Mutational analysis of a minibinder designed against cysteine desulfurase

The target is cysteine desulfurase, with the sequence: MRSNQSGLLGSTVKYAVSDEAKRYTMLDNFFEQTPRGNFQYERVLSPRGHDQSAPKLKISVSKDFSELTINAVTQSGLRKIDLYKKDDRQEAREFAEYVLDDLVEQGVLVKAEA

The starting minibinder has the sequence: QRRRRRRRRRGQREGETDREFLLREYRQEIRLSAYELRHLARRRGTSAEALREARQNFNFWVQQYRRVAAQ

Predicted starting complex, target first:
């Protein structure tokens, strides 16, 4: 198992950080660089971001691009959510897949072998 | 006129103006809403209402982009 792979809880799809990703790639795609140099991304899983009850997608990438963590969490950030466990999460699940697919297209992530 | 120091928005880069940030943010929203619109248009059983809402969302972000780009 590679240490730089991650996917959403409940999903069979795994991702890795793209070999082409640079600092500017991350910043262009709304990752924030922490004081330690790592990159963090978060986005409410709603098409317009207005739904106060929707979960958030959180992605963390280490400063050397060697570690990746992908989670869906409550908006407080306190609990992980399995987007694939209940049917009432279909919209958030689909939107998370759109975001992850966009990050693949933008050169941040690649799909890894399952 | 005294120049106020602005707090950078979450995700805004150093040296990026508010205009540049909004354009970059709206471009992402356009891409994401386009993915949704294509998905719903291809899926069997998508209601006419759901498709209209997805189209309106896409158009909303295009309009926001155009308004800022024209400044």
């Amino acid at each position: 198992m590679r240490s730089n792979q991650s996917g959403l809880l409940g999903s069979t799809v795994k991702y890795a950080v793209s070999d082409e990703a640079k600092r500017y790639t991350m910043l262009d795609n709304f990752f924030e660089q922490t004081p330690r140099g790592n990159f963090q991304y978060e986005r409410v899983l709603s098409p317009r971001g207005h739904d106060q009850s929707a979960p958030k997608l959180k992605i963390s990438v280490s400063k050397d691009f060697s570690e990746l963590t992908i989670n869906a969490v409550t908006q407080s950030g306190l609990r992980k959510i399995d987007l694939y466990k209940k049917d009432d999460r279909q919209e958030a699940r689909e939107f998370a897949e759109y975001v992850l697919d966009d990050l693949v297209e933008q050169g941040v992530l690649v799909k890894a072998e399952a | 006129q005294r120049r106020r120091r602005r707090r950078r928005r979450r995700g805004q880069r150093e040296g990026e103006t508010d205009r540049e940030f909004l354009l970059r943010e709206y471009r992402q929203e356009i891409r994401l809403s386009a993915y949704e619109l294509r998905h719903l248009a291809r899926r069997r059983g998508t209601s006419a209402e759901a498709l209209r809402e997805a189209r309106q969302n896409f158009n909303f972000w295009v309009q926001q982009y155009r308004r800022v780009a024209a400044q």

All structures, and the direction of every change in binding, are computed predictions that have not been checked by measurement.

1. The first trial makes Gln28Ala in helix 1 of the binder, where the glutamine rests against the target's Phe30. The mutation is expected to hurt, and the starting design remains the running best. The variant cannot be placed reliably on the target, perhaps because alanine is too short to cover the aromatic ring.

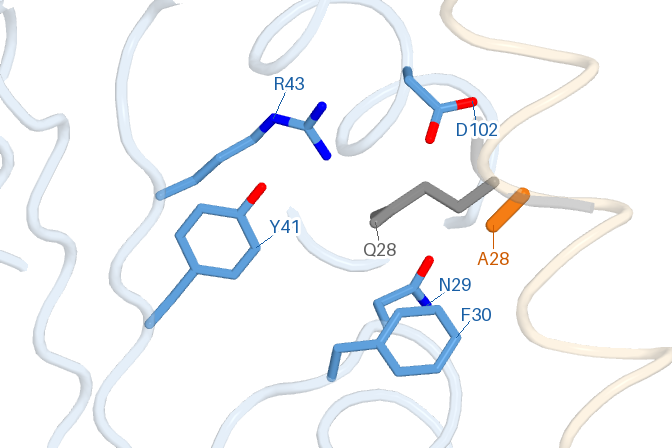
Gln28Ala, with the old side chain in gray, the new one in orange, and target residues including Asn29, Phe30 and Tyr41 in blue. These views use one predicted model apiece and draw its polar contacts as dashes; some don't hold up in repeat predictions, and the text doesn't count them.

2. Arg43Ala replaces a binder loop arginine that forms a salt bridge with the target's Glu94. This variant comes out far behind in the prediction. No dependable arrangement of the complex emerges, which suggests that the charge pair helps to hold the binder in position.

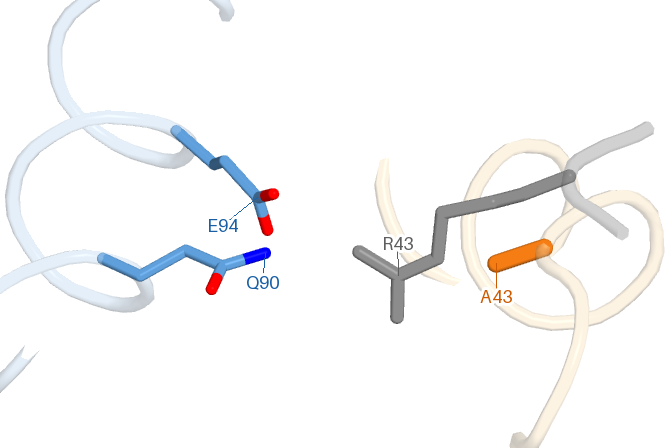
The binder's Arg43Ala beside target residues Gln90 and Glu94.

3. His39Val alters a helix 1 residue that lies against the target's Tyr98. The calculation disfavors it and leaves the binding mode uncertain. Valine lacks histidine's polar ring, and its branched side chain suits a helix poorly; either could contribute.

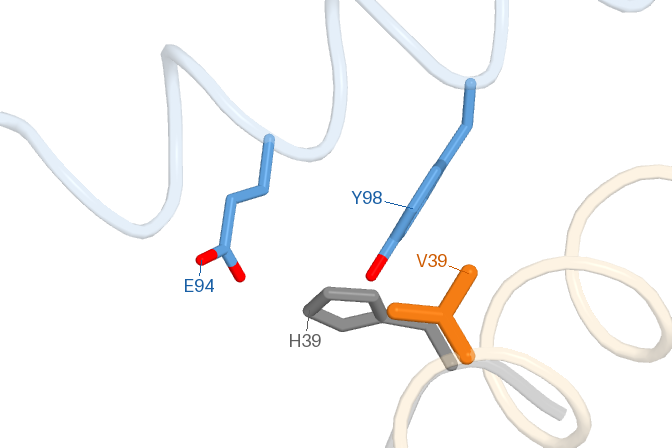
His39Val with target residues Glu94 and Tyr98.

4. Tyr35Arg changes a helix 1 tyrosine that contacts the target's Tyr98 and Asp102 and hydrogen bonds to Asp102 and Glu105. The modelled interface improves greatly, and the variant becomes the running best. Arginine stays against Tyr98 and Asp102, reaches the target's Asp101 and hydrogen bonds to its backbone, and forms a salt bridge with Glu105. A long, positive side chain probably complements this acidic stretch of helix better than a neutral phenol.

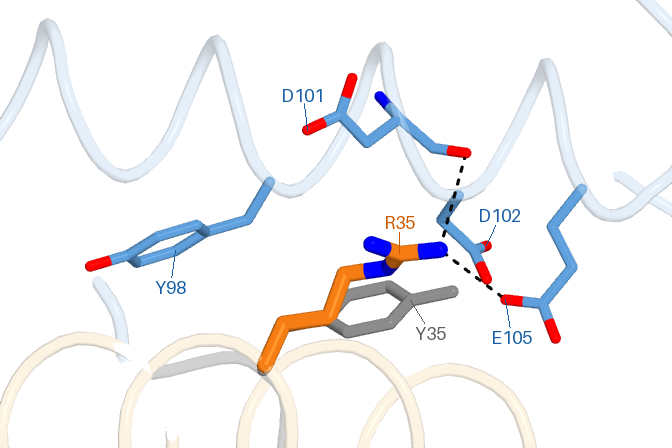
Tyr35Arg among target residues Tyr98, Asp101, Asp102 and Glu105.

5. In binder helix 2, Trp61Tyr replaces a tryptophan that only grazes the target's Pro47. Predicted affinity is essentially unchanged, and the mutation is not kept. Tyrosine brushes the target's Pro47 and Arg48, so both rings seem too peripheral to matter much.

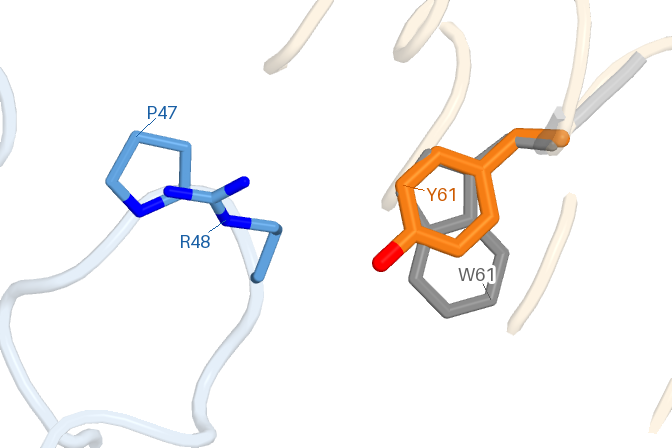
Trp61Tyr near target residues Pro47 and Arg48.

6. Leu32Tyr enlarges a helix 1 residue nestled among the target's Phe95, Tyr98, Val99 and Asp102. It is expected to reduce affinity sharply. The prediction settles on no trustworthy complex, plausibly because this largely hydrophobic site cannot accommodate a bulky ring with a polar hydroxyl.

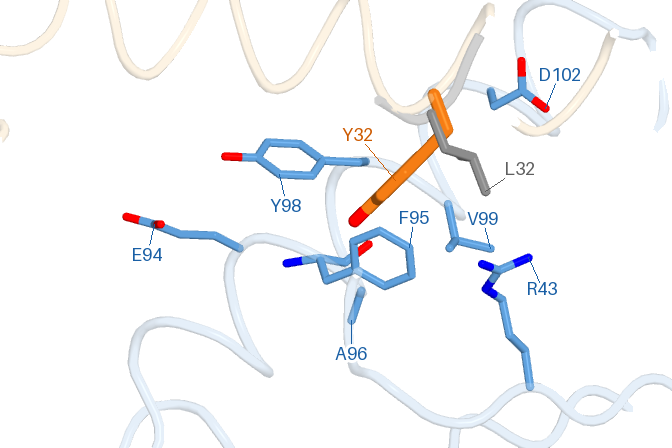
Leu32Tyr laid onto the earlier design's pose, with target residues including Phe95, Tyr98, Val99 and Asp102.

7. Arg31Phe substitutes a helix 1 arginine that lies along the target's Asp102 and Gln106 and forms a salt bridge with the aspartate. The calculation strongly disfavors the change. Although the variant's placement is too uncertain to interpret, phenylalanine cannot pair with a carboxylate, and that loss is a likely cause.

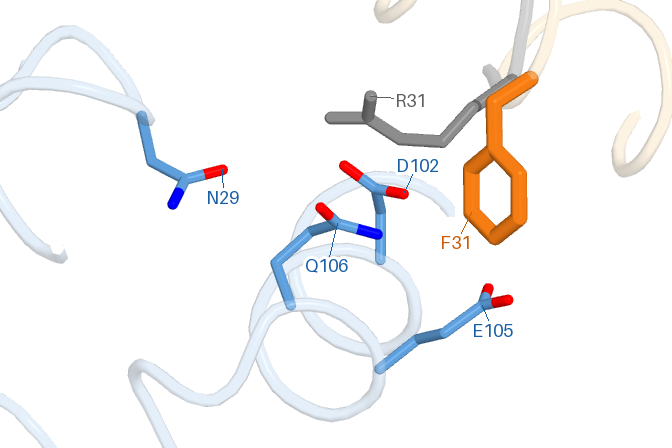
Arg31Phe superimposed on the earlier design's pose, with target residues Asn29, Asp102, Glu105 and Gln106.

8. His39Tyr returns to the binder's histidine, which in the running best hydrogen bonds to the target's Glu94 as well as touching Tyr98. The modelled interface deteriorates markedly. Tyrosine contacts both residues but lacks the hydrogen bond. Taken with the valine result, this suggests that the site prefers histidine's combination of compact size and polarity.

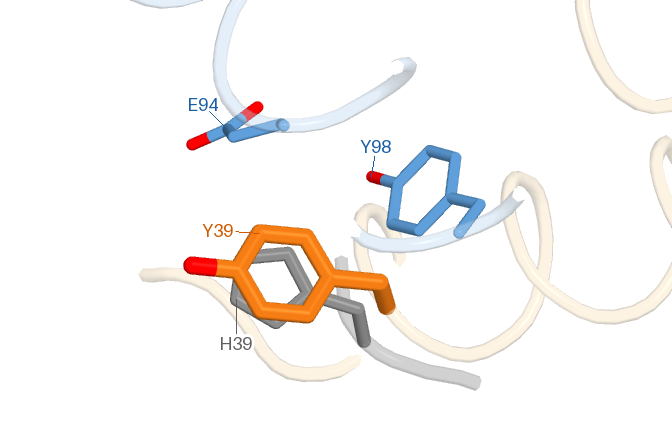
His39Tyr beside target residues Glu94 and Tyr98.

9. Arg31His places a different ring at the binder position that pairs with the target's Asp102 and touches Gln106. The variant falls far behind in the prediction, with no well-defined binding mode. Histidine is polar but short and mostly uncharged, so both replacements point to a need for arginine's reach and positive charge.

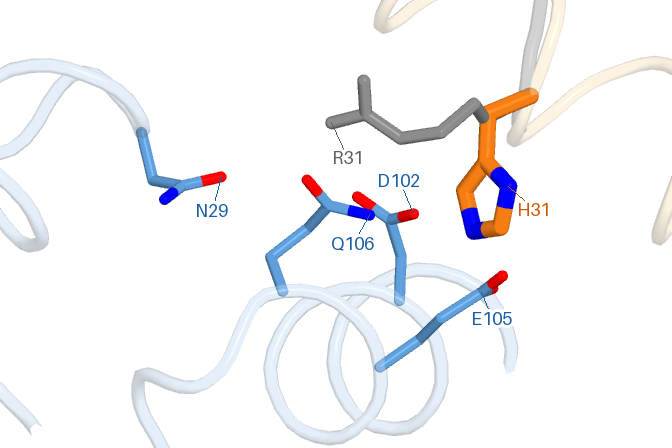
Arg31His laid onto the earlier design's pose, with target residues Asn29, Asp102, Glu105 and Gln106.

10. Leu40Arg adds a charge in helix 1, where leucine makes only glancing contact with the target's Glu94. The calculation rates the designs about equally, so leucine stays. Arginine skims the target's Glu91, while the binder's His39 gains packing against Glu94 and a hydrogen bond to the target's Tyr98. Merely bringing positive charge near acidic residues appears insufficient.

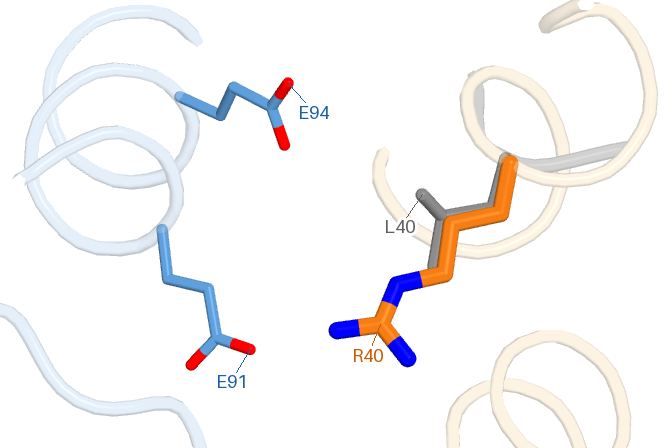
Leu40Arg near target residues Glu91 and Glu94.

11. Asn57Phe replaces a helix 2 asparagine at the fringe of the target's Pro47 and Arg48. The mutation is expected to reduce affinity. Phenylalanine settles against the target's Pro47 and Phe95, but the binder as a whole sits differently. Making room for the ring may compromise the fit elsewhere.

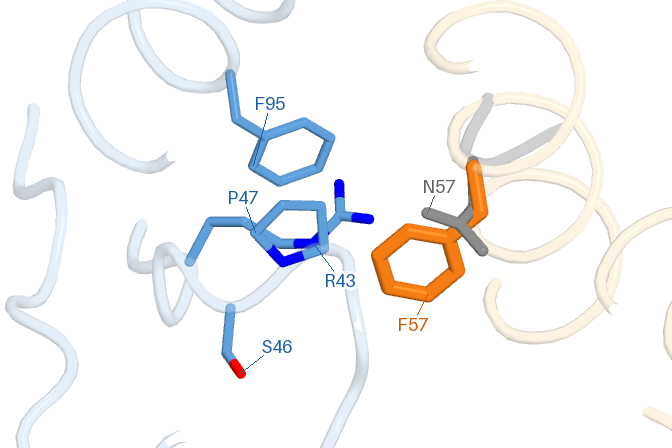
Asn57Phe with the old binder laid onto the new pose, beside target residues Arg43, Ser46, Pro47 and Phe95.

12. Arg10Phe changes a binder loop residue that, in the running best, lies against the target's Glu32 and forms a salt bridge with it. The change is expected to hurt considerably. Phenylalanine touches the target's Glu32, Gln40, Tyr41 and Glu42, while the binder's Glu36 loses contact with the target's Pro47. The broader local packing apparently cannot make up for the missing charge pair.

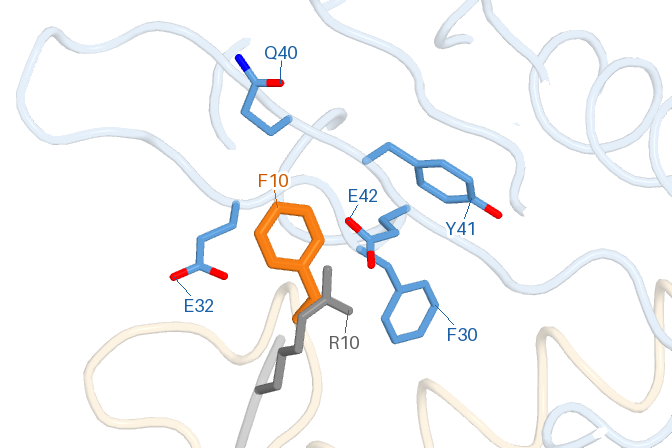
Arg10Phe with target residues Phe30, Glu32, Gln40, Tyr41 and Glu42.

13. Glu36Arg reverses the charge of a helix 1 residue resting on the target's Pro47 and Tyr98. It comes out ahead in the prediction and joins Tyr35Arg in the running best. Arginine retains those contacts, reaches the target's Phe95 and forms a salt bridge with its Glu91. The binder's Asn57 now meets Pro47, and its His39 gains the same contacts as in trial 10. Since those His39 contacts brought no evident benefit there, the likelier explanation is added packing together with a better charge match to an acidic surface.

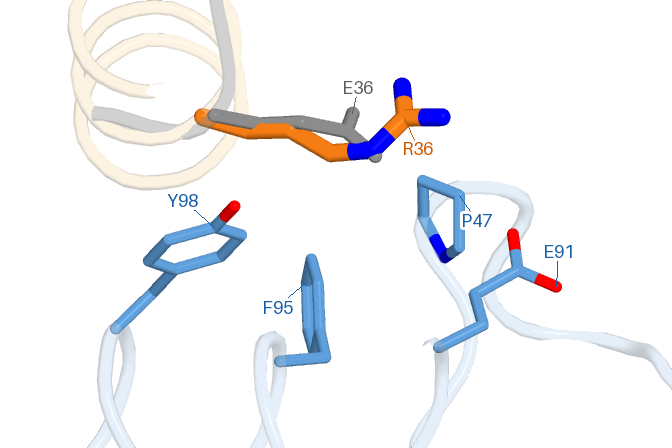
Glu36Arg among target residues Pro47, Glu91, Phe95 and Tyr98.

14. Phe21Leu trims a helix 1 side chain that sits against the target's Phe30. The prediction shows no appreciable difference, and phenylalanine is retained. Leucine still contacts Phe30, while the binder's Arg13 shifts from the target's Leu27 to its Tyr24. Hydrophobic contact seems sufficient here, with or without a ring.

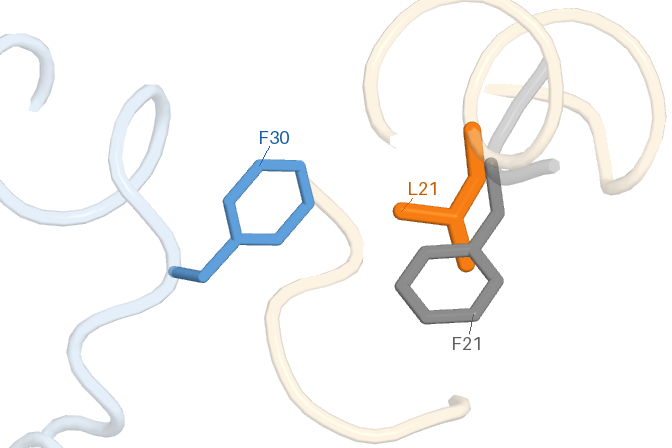
Phe21Leu beside the target's Phe30.

15. Gln28Phe puts an aromatic ring in place of the binder glutamine adjoining the target's Phe30. It is heavily disfavored by the calculation. Phenylalanine keeps that contact and adds the target's Tyr41, so the contacts alone do not explain the result. With alanine also disfavored, glutamine's polarity or intermediate size may be what matters.

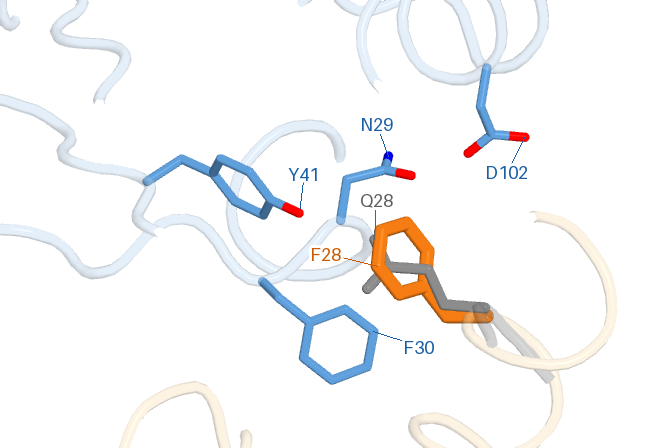
Gln28Phe with target residues Asn29, Phe30, Tyr41 and Asp102.

16. Arg13Ile replaces a binder loop arginine that touches the target's Leu27 and forms a salt bridge with its Asp28. The mutation is expected to enhance affinity and is carried forward. Isoleucine gives up the salt bridge but stays against Leu27. A compact hydrophobic partner may suit that leucine better, and a charge pair on a flexible loop may have contributed little.

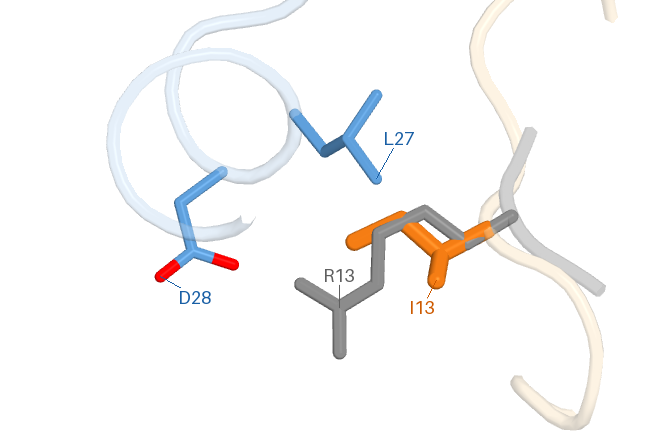
Arg13Ile beside target residues Leu27 and Asp28.

The best design overall combines Arg13Ile, Tyr35Arg and Glu36Arg, and comes out far ahead of the start in the prediction, with a confidently modelled interface. Its sequence is: QRRRRRRRRRGQIEGETDREFLLREYRQEIRLSARRLRHLARRRGTSAEALREARQNFNFWVQQYRRVAAQ

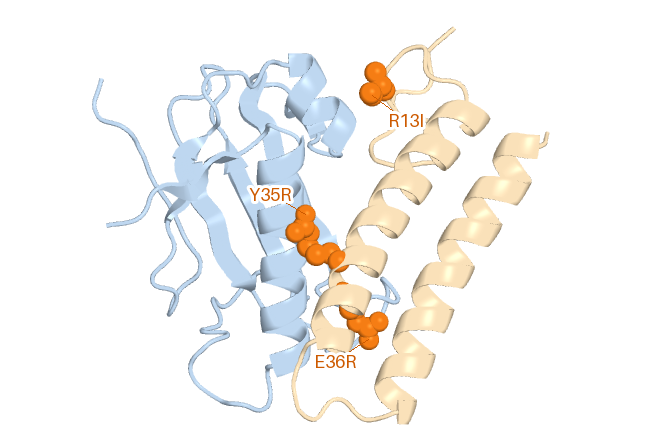
The whole final complex, with the target in pale blue, the binder in pale orange, and the side chains that differ from the start as orange spheres.

The predictions favor a binder whose first helix presents long, positive side chains to the target's acidic helical surface. The binder's Arg31 pairs with Asp102, Arg35 with Glu105, and Arg43, in the following loop, with Glu94. Arginine is also preferred to glutamate at binder position 36, where it covers the target's Pro47, Phe95 and Tyr98, although its bridge to Glu91 is absent from the final model. Among these charges, the binder does best with leucine at 32 against the target's Phe95 and Val99, histidine at 39 against Tyr98, and glutamine at 28 against Phe30, which accepts either phenylalanine or leucine from position 21. In the binder loop before helix 1, the calculation favors arginine at 10 for the target's Glu32 and hydrophobic isoleucine at 13 for its Leu27.

The predictions argue against removing the charges at binder positions 10, 31 and 43, shortening the side chains at 28 and 39, or introducing large aromatic rings at 28, 32, 39 and 57. The peripheral mutations at 40 and 61 offer little. On this target, a side chain's match in size and charge appears to matter more than how widely it makes contact.